The target is a bacterial protein of the TIGR04076 family, possibly a single domain of it. Its site is a helical surface of aromatic and small nonpolar side chains, bordered by loops and arginines.

Target sequence: MANYKIKCEAVDIRGESGTCPGSAKCRKGEIYILAARTPEPGGMCGRAFAAVHPMAFAMRWSEKMEWEKAEHVDVICPDGFVTYRLSRIKE

The starting design is a helical minibinder of 93 residues: GNDDEKELLYYVVMLMSAIAAEYTGGNKKVIEAVVYDFGRRFGLSDEFVDDLLEEFDNMTSEQLDDIMEMFKKKYGKKYYDIFMAFVDILADA

Co-folded model of the target and the binder:
């Protein structure tokens, strides 16, 4: 049974600033590790967490889903600003 | 394959846990019993359900509300159908 940690990276932010306008002020290149607990490091946007966590959890418990055509899955935050790239951390 | 349903099952288990918590006044043992019973009926391993229950226990109300909003957004009417089905199951318990 697979049980991975998931790397969650902000790979694109729409707009010129390179910073999400939300309260978390996410910047391109920020990385969060999603495991069985709150993202590490903390401070991830709560709305983005709600958007990525269900998919990240599914990826932790699977080797590869049929719709996964690459080694990663991209999830856009609910406000449409940040694209988060999810990939399994394999050892 | 069966792994493709795990995102939906994440949402379903989180919804089930939230409703059970409200119905039982936060009785953790009853919540766990209901959620494990559901998981076994759908072929989920106890480890998968354990991990989800731990996530549920560690969530704030705000985090859970945000996740349920995403469930509603992604699945629309299916969210409400599942909600009502589970409420009916708990009412029969």
């Amino acid at each position: 049974m697979a049980n991975y940690k998931i790397k969650c990276e902000a790979v694109d932010i729409r707009g010129e600033s390179g910073t999400c306008p939300g309260s978390a002020k996410c910047r391109k290149g920020e990385i969060y590790i999603l495991a069985a607990r709150t993202p590490e490091p903390g401070g991830m946007c709560g709305r983005a967490f709600a958007a990525v966590h269900p998919m990240a959890f599914a990826m932790r418990w699977s080797e590869k889903m049929e719709w996964e055509k690459a080694e990663h899955v991209d999830v856009i935050c609910p406000d449409g600003f940040v694209t988060y790239r999810l990939s399994r951390i394999k050892e | 394959g069966n792994d493709d349903e795990k995102e939906l099952l994440y949402y379903v288990v989180m919804l089930m846990s939230a409703i059970a918590a409200e119905y039982t006044g936060g009785n953790k043992k009853v919540i766990e019993a209901v959620v494990y019973d559901f998981g076994r009926r759908f072929g989920l391993s106890d480890e998968f359900v354990d991990d989800l229950l731990e996530e549920f226990d560690n969530m704030t109300s705000e985090q859970l509300d945000d996740i349920m909003e995403m469930f509603k957004k992604k699945y629309g009417k299916k969210y409400y159908d599942i909600f009502m089905a589970f409420v009916d199951i708990l009412a029969d318990a």

At the outset, binder helices 1 and 3 surround target His53, Pro54, Phe57 and Trp61, while helix 4 lies against target Ala50. All structures and effects on binding described here are computed, not measured. Each trial mutates the baseline, meaning the best binder so far, and is compared with it.

## Trial 1

What do p.Tyr11Arg, p.Leu52Ile and p.Lys73Gln do together?

They are expected to hurt greatly, and no reliable binding arrangement emerges. In the baseline, binder Tyr11 rests on target Pro54 and binder Leu52 on target Phe57, while binder Lys73 is peripheral. Adding charge to one nonpolar contact and reshaping another may spoil the fit.

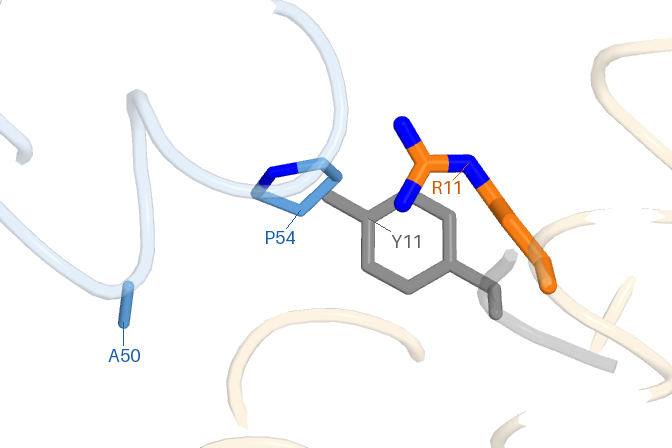
The p.Tyr11Arg mutation near target Ala50 and Pro54, overlaid on the baseline pose, with the old side chain gray, the new one orange and target residues blue. The close-ups each come from a single predicted structure, whose polar contacts are dashed; only those that persist from model to model count as bonds in the text.

## Trial 2

How does the binder fare with p.Glu47Pro, p.Glu55Arg and p.Asp66Glu?

Predicted affinity is far lower, with no dependable pose. Binder Glu47 normally lies against target Trp61, and binder Glu55 hydrogen-bonds to the backbone of target Arg37. Proline could distort helix 3, and the new arginine could repel that target arginine. The change at binder position 66 is chemically milder.

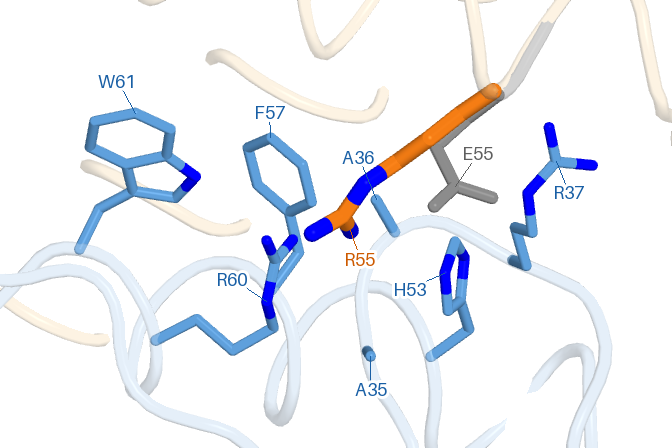
The p.Glu55Arg mutation on the baseline pose, near target Ala36, Arg37 and His53.

## Trial 3

What follows from p.Lys6Tyr and p.Glu55Thr?

The pair is expected to enhance affinity and is carried forward. In helix 1, binder Tyr6 covers target Ala58 and Trp61 as lysine did, perhaps fitting them better with its broad ring. Binder Thr55 hydrogen-bonds to the target backbone at Ala36, where glutamate reached Arg37. Elsewhere, binder Ile67 gains contact with target Pro54. Either mutation could supply the benefit.

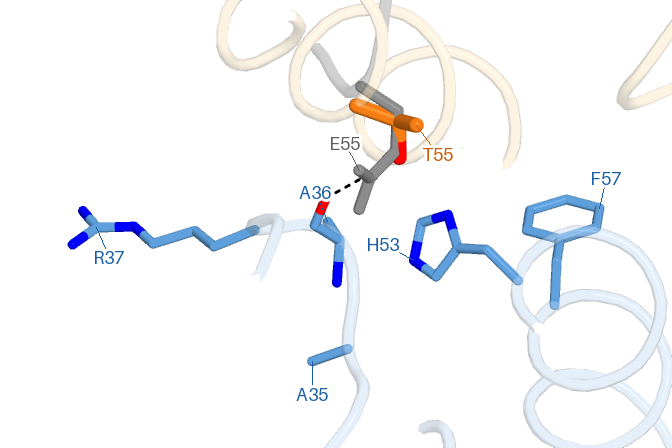
The p.Glu55Thr mutation beside target Ala36, Arg37 and His53.

## Trial 4

What is the effect of p.Leu52Phe with p.Asp66Ala?

It is predicted to be strongly deleterious, leaving the binder's placement uncertain. Binder Leu52 sits against target Phe57, where a bulkier ring may not fit. Binder Asp66 only grazes target Gly46, Arg47 and Ala50, though removing its charge could also contribute.

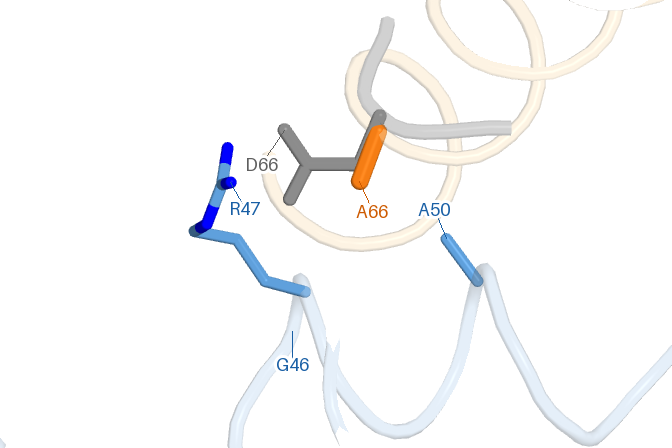
The p.Asp66Ala mutation facing target Gly46, Arg47 and Ala50.

## Trial 5

Do p.Tyr10Ser, p.Glu47Arg and p.Ile67Val help or hurt?

They are expected to hurt badly, and no convincing complex forms. Binder Tyr10 hydrogen-bonds to target His53 and spans target Pro54 and Phe57, a surface serine is too small to cover. Valine also shortens the side chain facing target Ala50, and arginine reverses the charge beside target Trp61, so the blame may be shared.

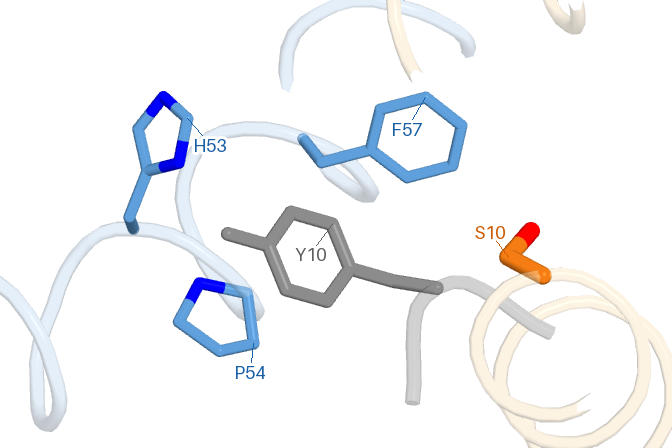
The p.Tyr10Ser mutation on the baseline pose, with target His53, Pro54 and Phe57.

## Trial 6

What happens when helix 1 takes p.Glu7Val and p.Tyr10Phe?

The variant is expected to be a much weaker binder, without a trustworthy pose. Phenylalanine keeps the ring but lacks the hydroxyl, suggesting that the hydrogen bond to target His53 matters. However, valine, a poor helix former, simultaneously replaces a glutamate lying against target Pro54 and Met55.

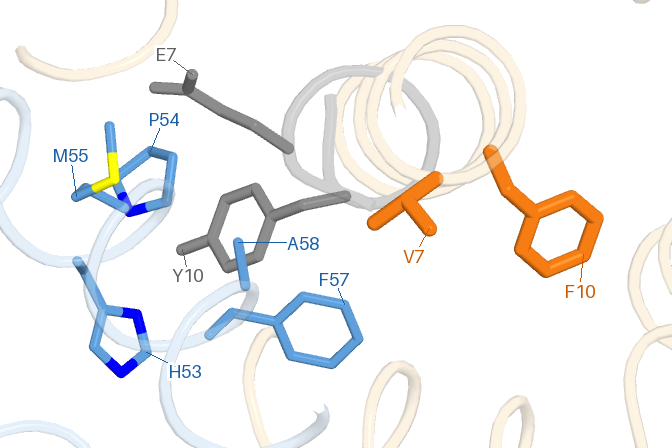
The p.Tyr10Phe and p.Glu7Val mutations on the baseline pose, near target His53, Pro54 and Met55.

## Trial 7

Where do p.Tyr11Asp and p.Asp51Gly lead?

They are expected to reduce affinity sharply, and the binder cannot be placed reliably. Binder Asp51 forms a salt bridge with target Arg60 and a hydrogen bond with target Trp61. Glycine has no side chain for either and may loosen helix 3, while the new aspartate puts charge where tyrosine covered target Pro54.

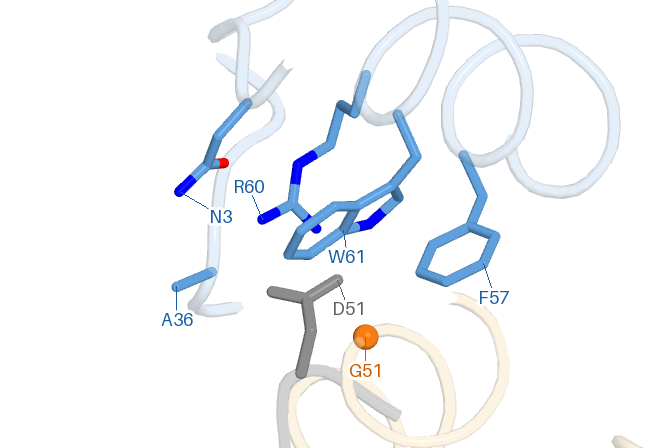
The p.Asp51Gly mutation near target Phe57, Arg60 and Trp61.

## Trial 8

How do p.Asp4Val and p.Asp51Phe compare with the baseline?

The pair is predicted to be neutral and is not kept. Binder position 4 makes no lasting contact either way. Binder Phe51 gives up aspartate's polar bonds but lies against target Ala35, Ala36, Phe57, Arg60 and Trp61. This broader packing may compensate for the lost salt bridge.

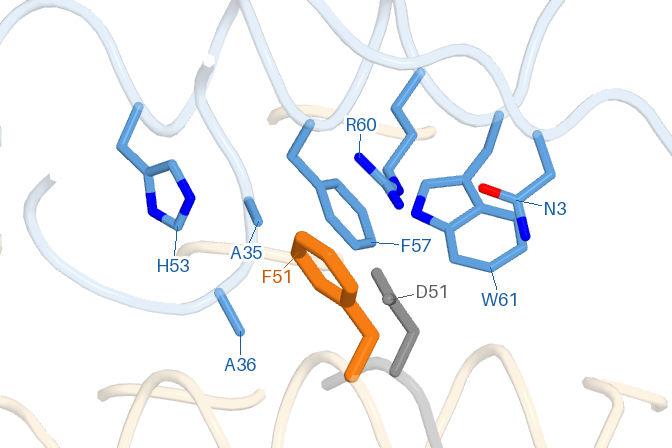
The p.Asp51Phe mutation among target Ala36, Phe57, Arg60 and Trp61.

## Trial 9

What comes of p.Gly1Ser and p.Asn2Glu at the N-terminus?

Predicted affinity is higher, and both join the baseline. Binder Ser1, like glycine, has no steady partner, and binder Glu2 merely brushes target Met65. Elsewhere, binder Gln63 gains contact with target Phe49, and binder Thr55 loses its hydrogen bond. These contacts do not explain the gain, though glutamate may stabilize the start of helix 1.

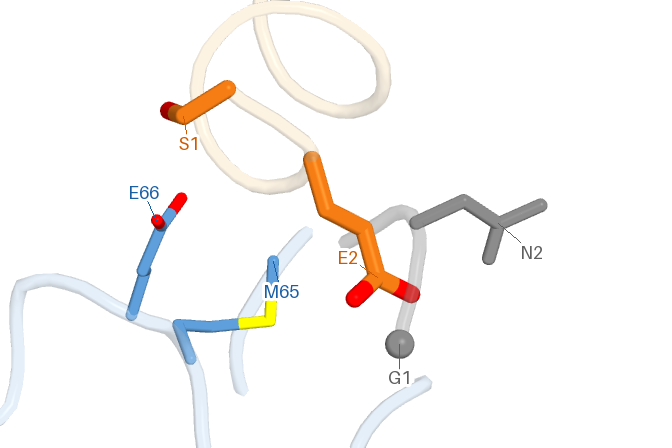
The p.Asn2Glu and p.Gly1Ser mutations near target Met65 and Glu66.

## Trial 10

How does the design respond to p.Gln63Glu and p.Asp66Val in helix 4?

It is expected to be a weaker binder. Binder residue 63 shifts from target Phe49 to Ala50, and binder Val66 settles against target Arg47 and Ala50, but binder Ile67 loses target Pro54. Placing a charged glutamate against nonpolar surface may cost more than valine's packing returns.

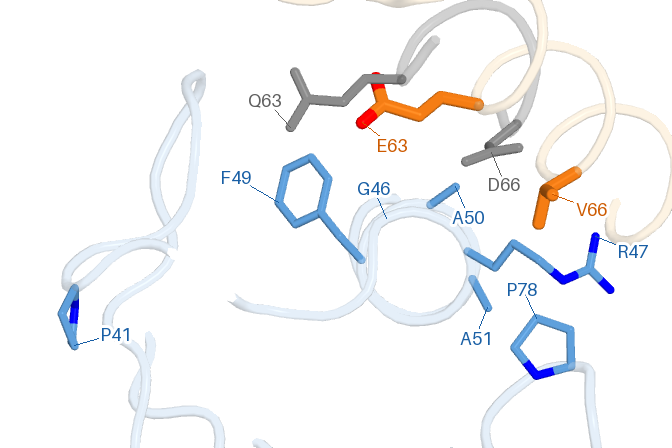
The p.Asp66Val and p.Gln63Glu mutations beside target Arg47, Phe49 and Ala50.

## Trial 11

What if helix 3 carries p.Phe48Val and p.Asp51Gly?

Predicted affinity is much lower, and the binder docks differently. Binder Phe48 had covered target Phe57 and Trp61, with binder Asp51 holding target Arg60 and Trp61. Now valine meets target Gly46, and glycine skims target Arg47 and Ala50. Shrinking both side chains probably leaves too little to anchor this helix.

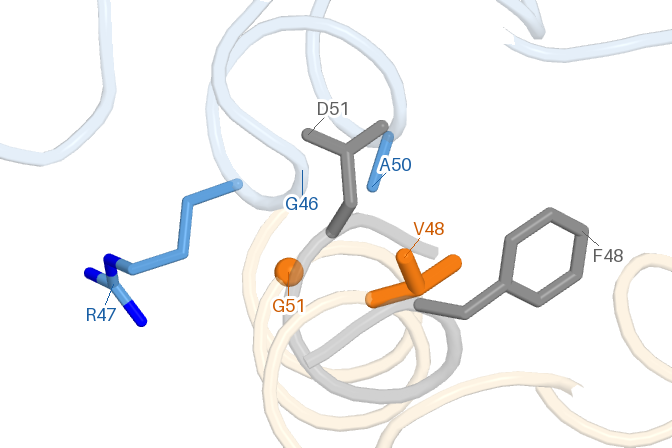
The p.Asp51Gly and p.Phe48Val mutations near target Gly46, Arg47 and Ala50, with the baseline overlaid on the new pose.

## Trial 12

What results from p.Phe48Ile and p.Asn58Ala?

Predicted affinity is about the same, so the baseline stands. Binder Ile48 retains contact with target Phe57 and Trp61, suggesting that a ring is unnecessary here. Binder Ala58 rests on target Arg37, which asparagine only grazed. Binder Ser1 and Thr55 gain hydrogen bonds and binder Gln63 leaves target Phe49, with no net benefit.

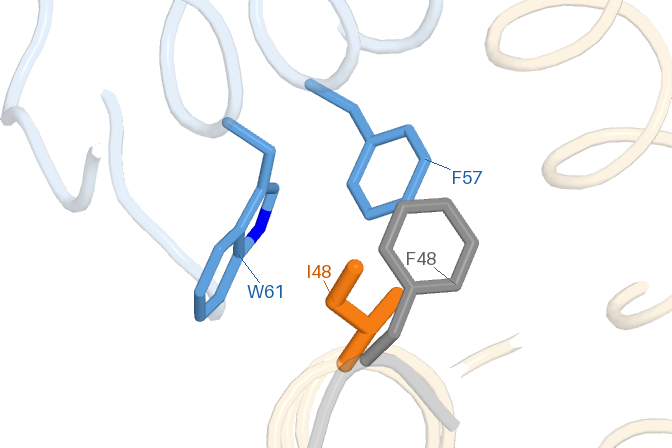
The p.Phe48Ile mutation against target Phe57 and Trp61.

## Trial 13

How do p.Tyr6Val and p.Asp51Thr affect the design?

They are predicted to be highly deleterious, and the pose changes. Binder Val6 loses tyrosine's contacts with target Ala58, Trp61 and Met65. Binder residue 51 leaves target Arg60 and Trp61 and hydrogen-bonds to target Arg47 instead. Weakening two contacts around the tryptophan at once may release that end of the interface.

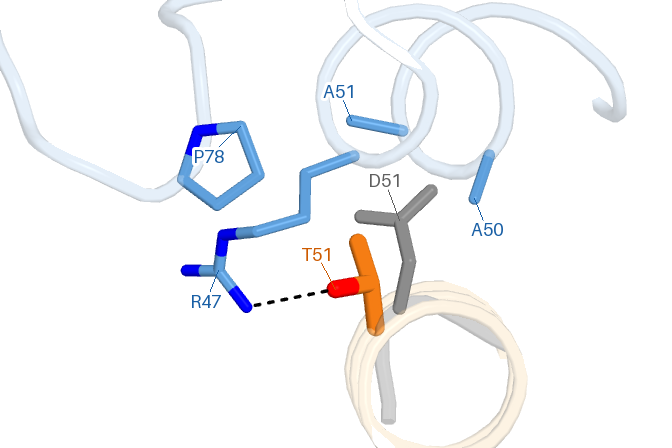
The p.Asp51Thr mutation near target Arg47, Ala50 and Pro78, with the baseline overlaid on the new pose.

## Trial 14

What does combining p.Glu7Leu, p.Glu47Tyr and p.Phe48Gln do?

The combination is predicted to be beneficial and becomes the baseline. Binder Leu7 keeps contact with target Pro54 and adds target Trp67, nonpolar partners that plausibly suit leucine better than glutamate. Binder Tyr47 brings a ring to target Trp61, while binder Gln48 still touches that tryptophan but gives up target Phe57.

Elsewhere, binder Asp51 loses its hold on target Trp61, binder Glu62 reaches target Arg47, and binder Gln63 hydrogen-bonds to the backbone of target Gly46. No single mutation can be credited.

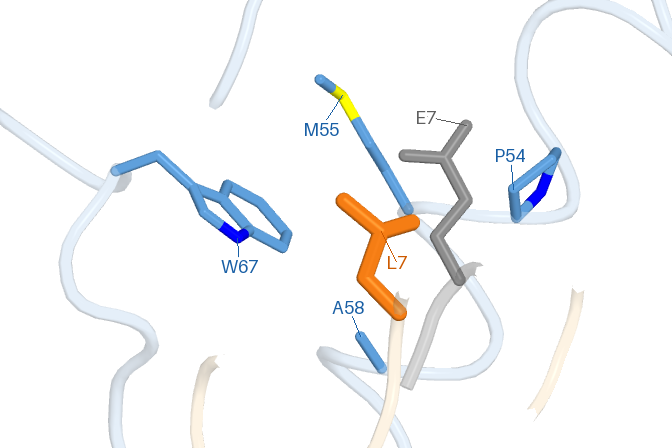
The p.Glu7Leu mutation near target Pro54, Met55 and Trp67.

## Trial 15

What changes with p.Asp3Ala and p.Asn58Ser?

They are expected to reduce affinity. Binder Ala3 settles on target Met65, which aspartate only brushed, and binder Ser58 keeps contact with target Arg37. Some contacts appear elsewhere, but binder Leu7 loses target Trp67 and binder Tyr6 loses target Ser62. Helix 1 may sit less well, although the cause is unclear.

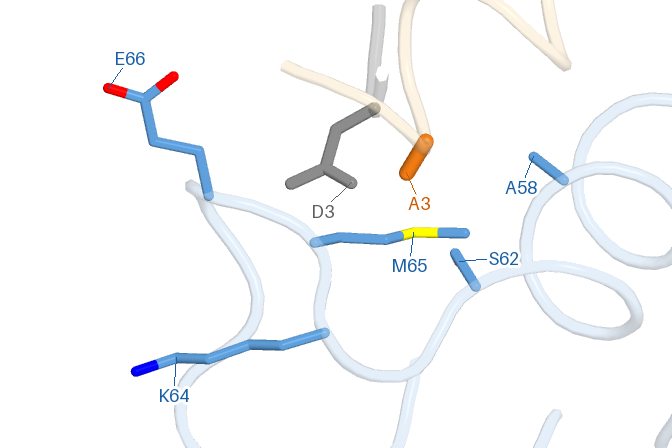
The p.Asp3Ala mutation beside target Ser62, Lys64, Met65 and Glu66.

## Trial 16

How do p.Tyr10Ala, p.Tyr11Arg and p.Leu52Val turn out?

This is expected to be a far weaker binder, with no credible docking arrangement. Both tyrosines over target Pro54 disappear, as does the side chain bonding to target His53, and valine offers target Phe57 less surface than leucine. Together they probably strip the center of the interface.

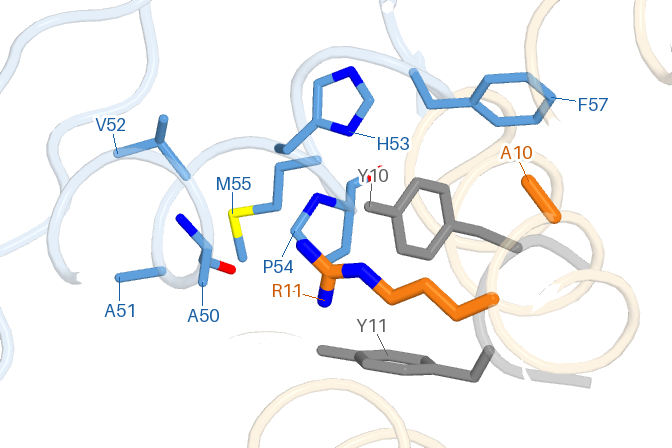
The p.Tyr10Ala and p.Tyr11Arg mutations on the baseline pose, near target His53, Pro54 and Phe57.

## Trial 17

What about p.Gln48Lys with p.Asp51Tyr?

The pair is expected to hurt severely, leaving the pose unresolved. Tyrosine removes the salt bridge to target Arg60, while lysine adds positive charge beside target Trp61. Since an aromatic residue at binder position 51 was tolerated in trial 8, charge repulsion seems likelier than bulk alone, though the baseline has changed since then.

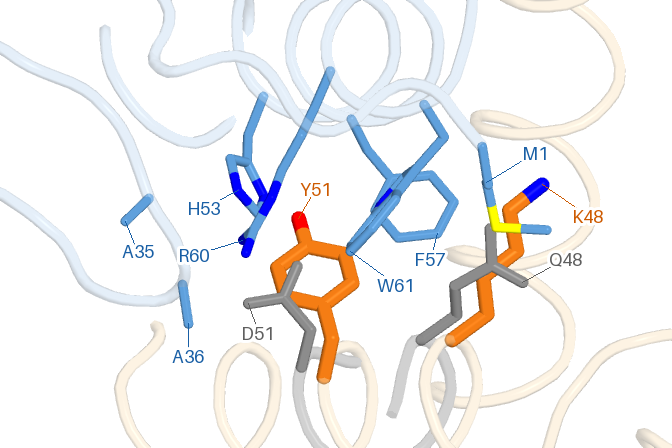
The p.Asp51Tyr and p.Gln48Lys mutations on the baseline pose, near target Phe57, Arg60 and Trp61.

## Trial 18

What happens when p.Asp3Ala accompanies p.Gln63Glu?

Predicted affinity is far lower. Binder Gln63 hydrogen-bonds to target Thr38 and the Gly46 backbone, whereas glutamate touches target Gly46 and Phe49 without either bond, perhaps because it lacks the amide's donor group. Binder Ala3 again meets target Met65 as binder Leu7 loses target Trp67, so both mutations may contribute.

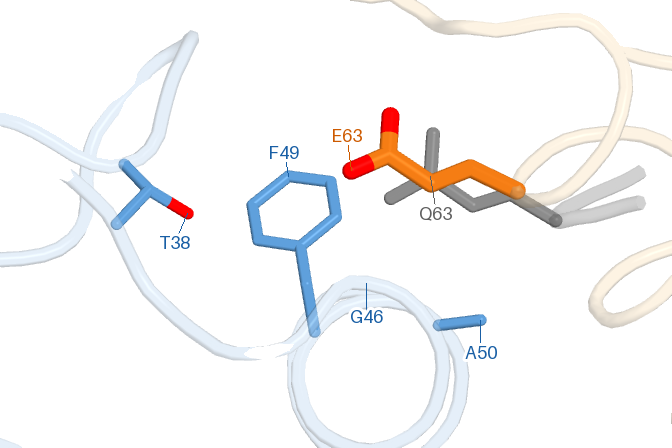
The p.Gln63Glu mutation among target Thr38, Gly46, Phe49 and Ala50.

## Trial 19

Where do p.Tyr47Leu and p.Asp66Asn leave the design?

They are predicted to be neutral and are not adopted. Binder Leu47 only skims target Trp61, and binder Asn66 loses aspartate's salt bridge to target Arg47. Either these contacts are dispensable, or new packing, such as binder Tyr6 against target Phe57 and Met65, offsets them.

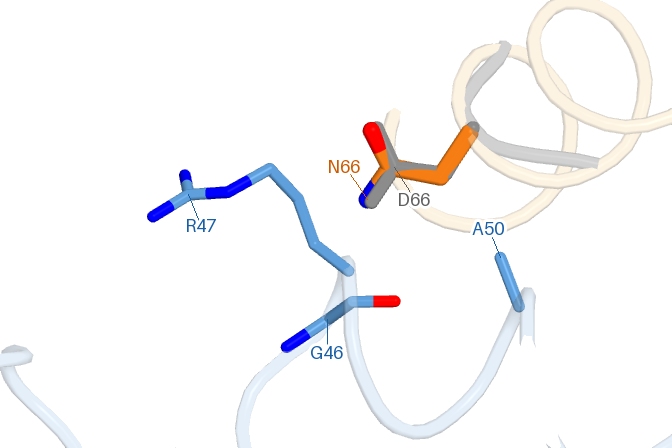
The p.Asp66Asn mutation near target Gly46, Arg47 and Ala50, with the baseline overlaid on the new pose.

## What the predictions favor

The best design comes from trial 14 and is expected to be a much stronger binder than the start. It carries p.Gly1Ser, p.Asn2Glu, p.Lys6Tyr, p.Glu7Leu, p.Glu47Tyr, p.Phe48Gln and p.Glu55Thr.

Final sequence: SEDDEYLLLYYVVMLMSAIAAEYTGGNKKVIEAVVYDFGRRFGLSDYQVDDLLETFDNMTSEQLDDIMEMFKKKYGKKYYDIFMAFVDILADA

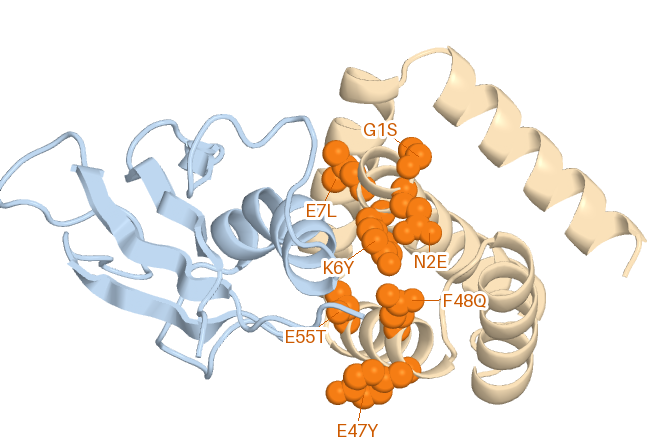
The whole final complex, with the target pale blue, the binder pale orange and side chains that differ from the start as orange spheres.

The predictions favor aromatic and nonpolar cover for the target's helical surface. Binder Tyr10, Tyr11 and Leu52 cover target His53, Pro54 and Phe57, with the first also supplying a hydrogen bond. Binder Tyr6 and Leu7 extend this cover to target Trp61 and Trp67.

Around that center, they favor matched polar groups: a neutral amide at binder position 63 for target Thr38 and Gly46, and a small threonine at 55 for the backbone of target Ala36. Binder Asp51, Glu54 and Asp66 pair with target Arg60, Arg37 and Arg47, respectively. There is some latitude, since neutral variants include binder Leu47, Ile48, Phe51 and Asn66.

The predictions disfavor replacing binder Tyr10 or Leu52, charge at position 11, glutamate at 63, alanine at 3, glycine or threonine at 51, and proline or added positive charge on the contact face of helix 3. Because every trial combines mutations, these preferences remain inferences about individual positions.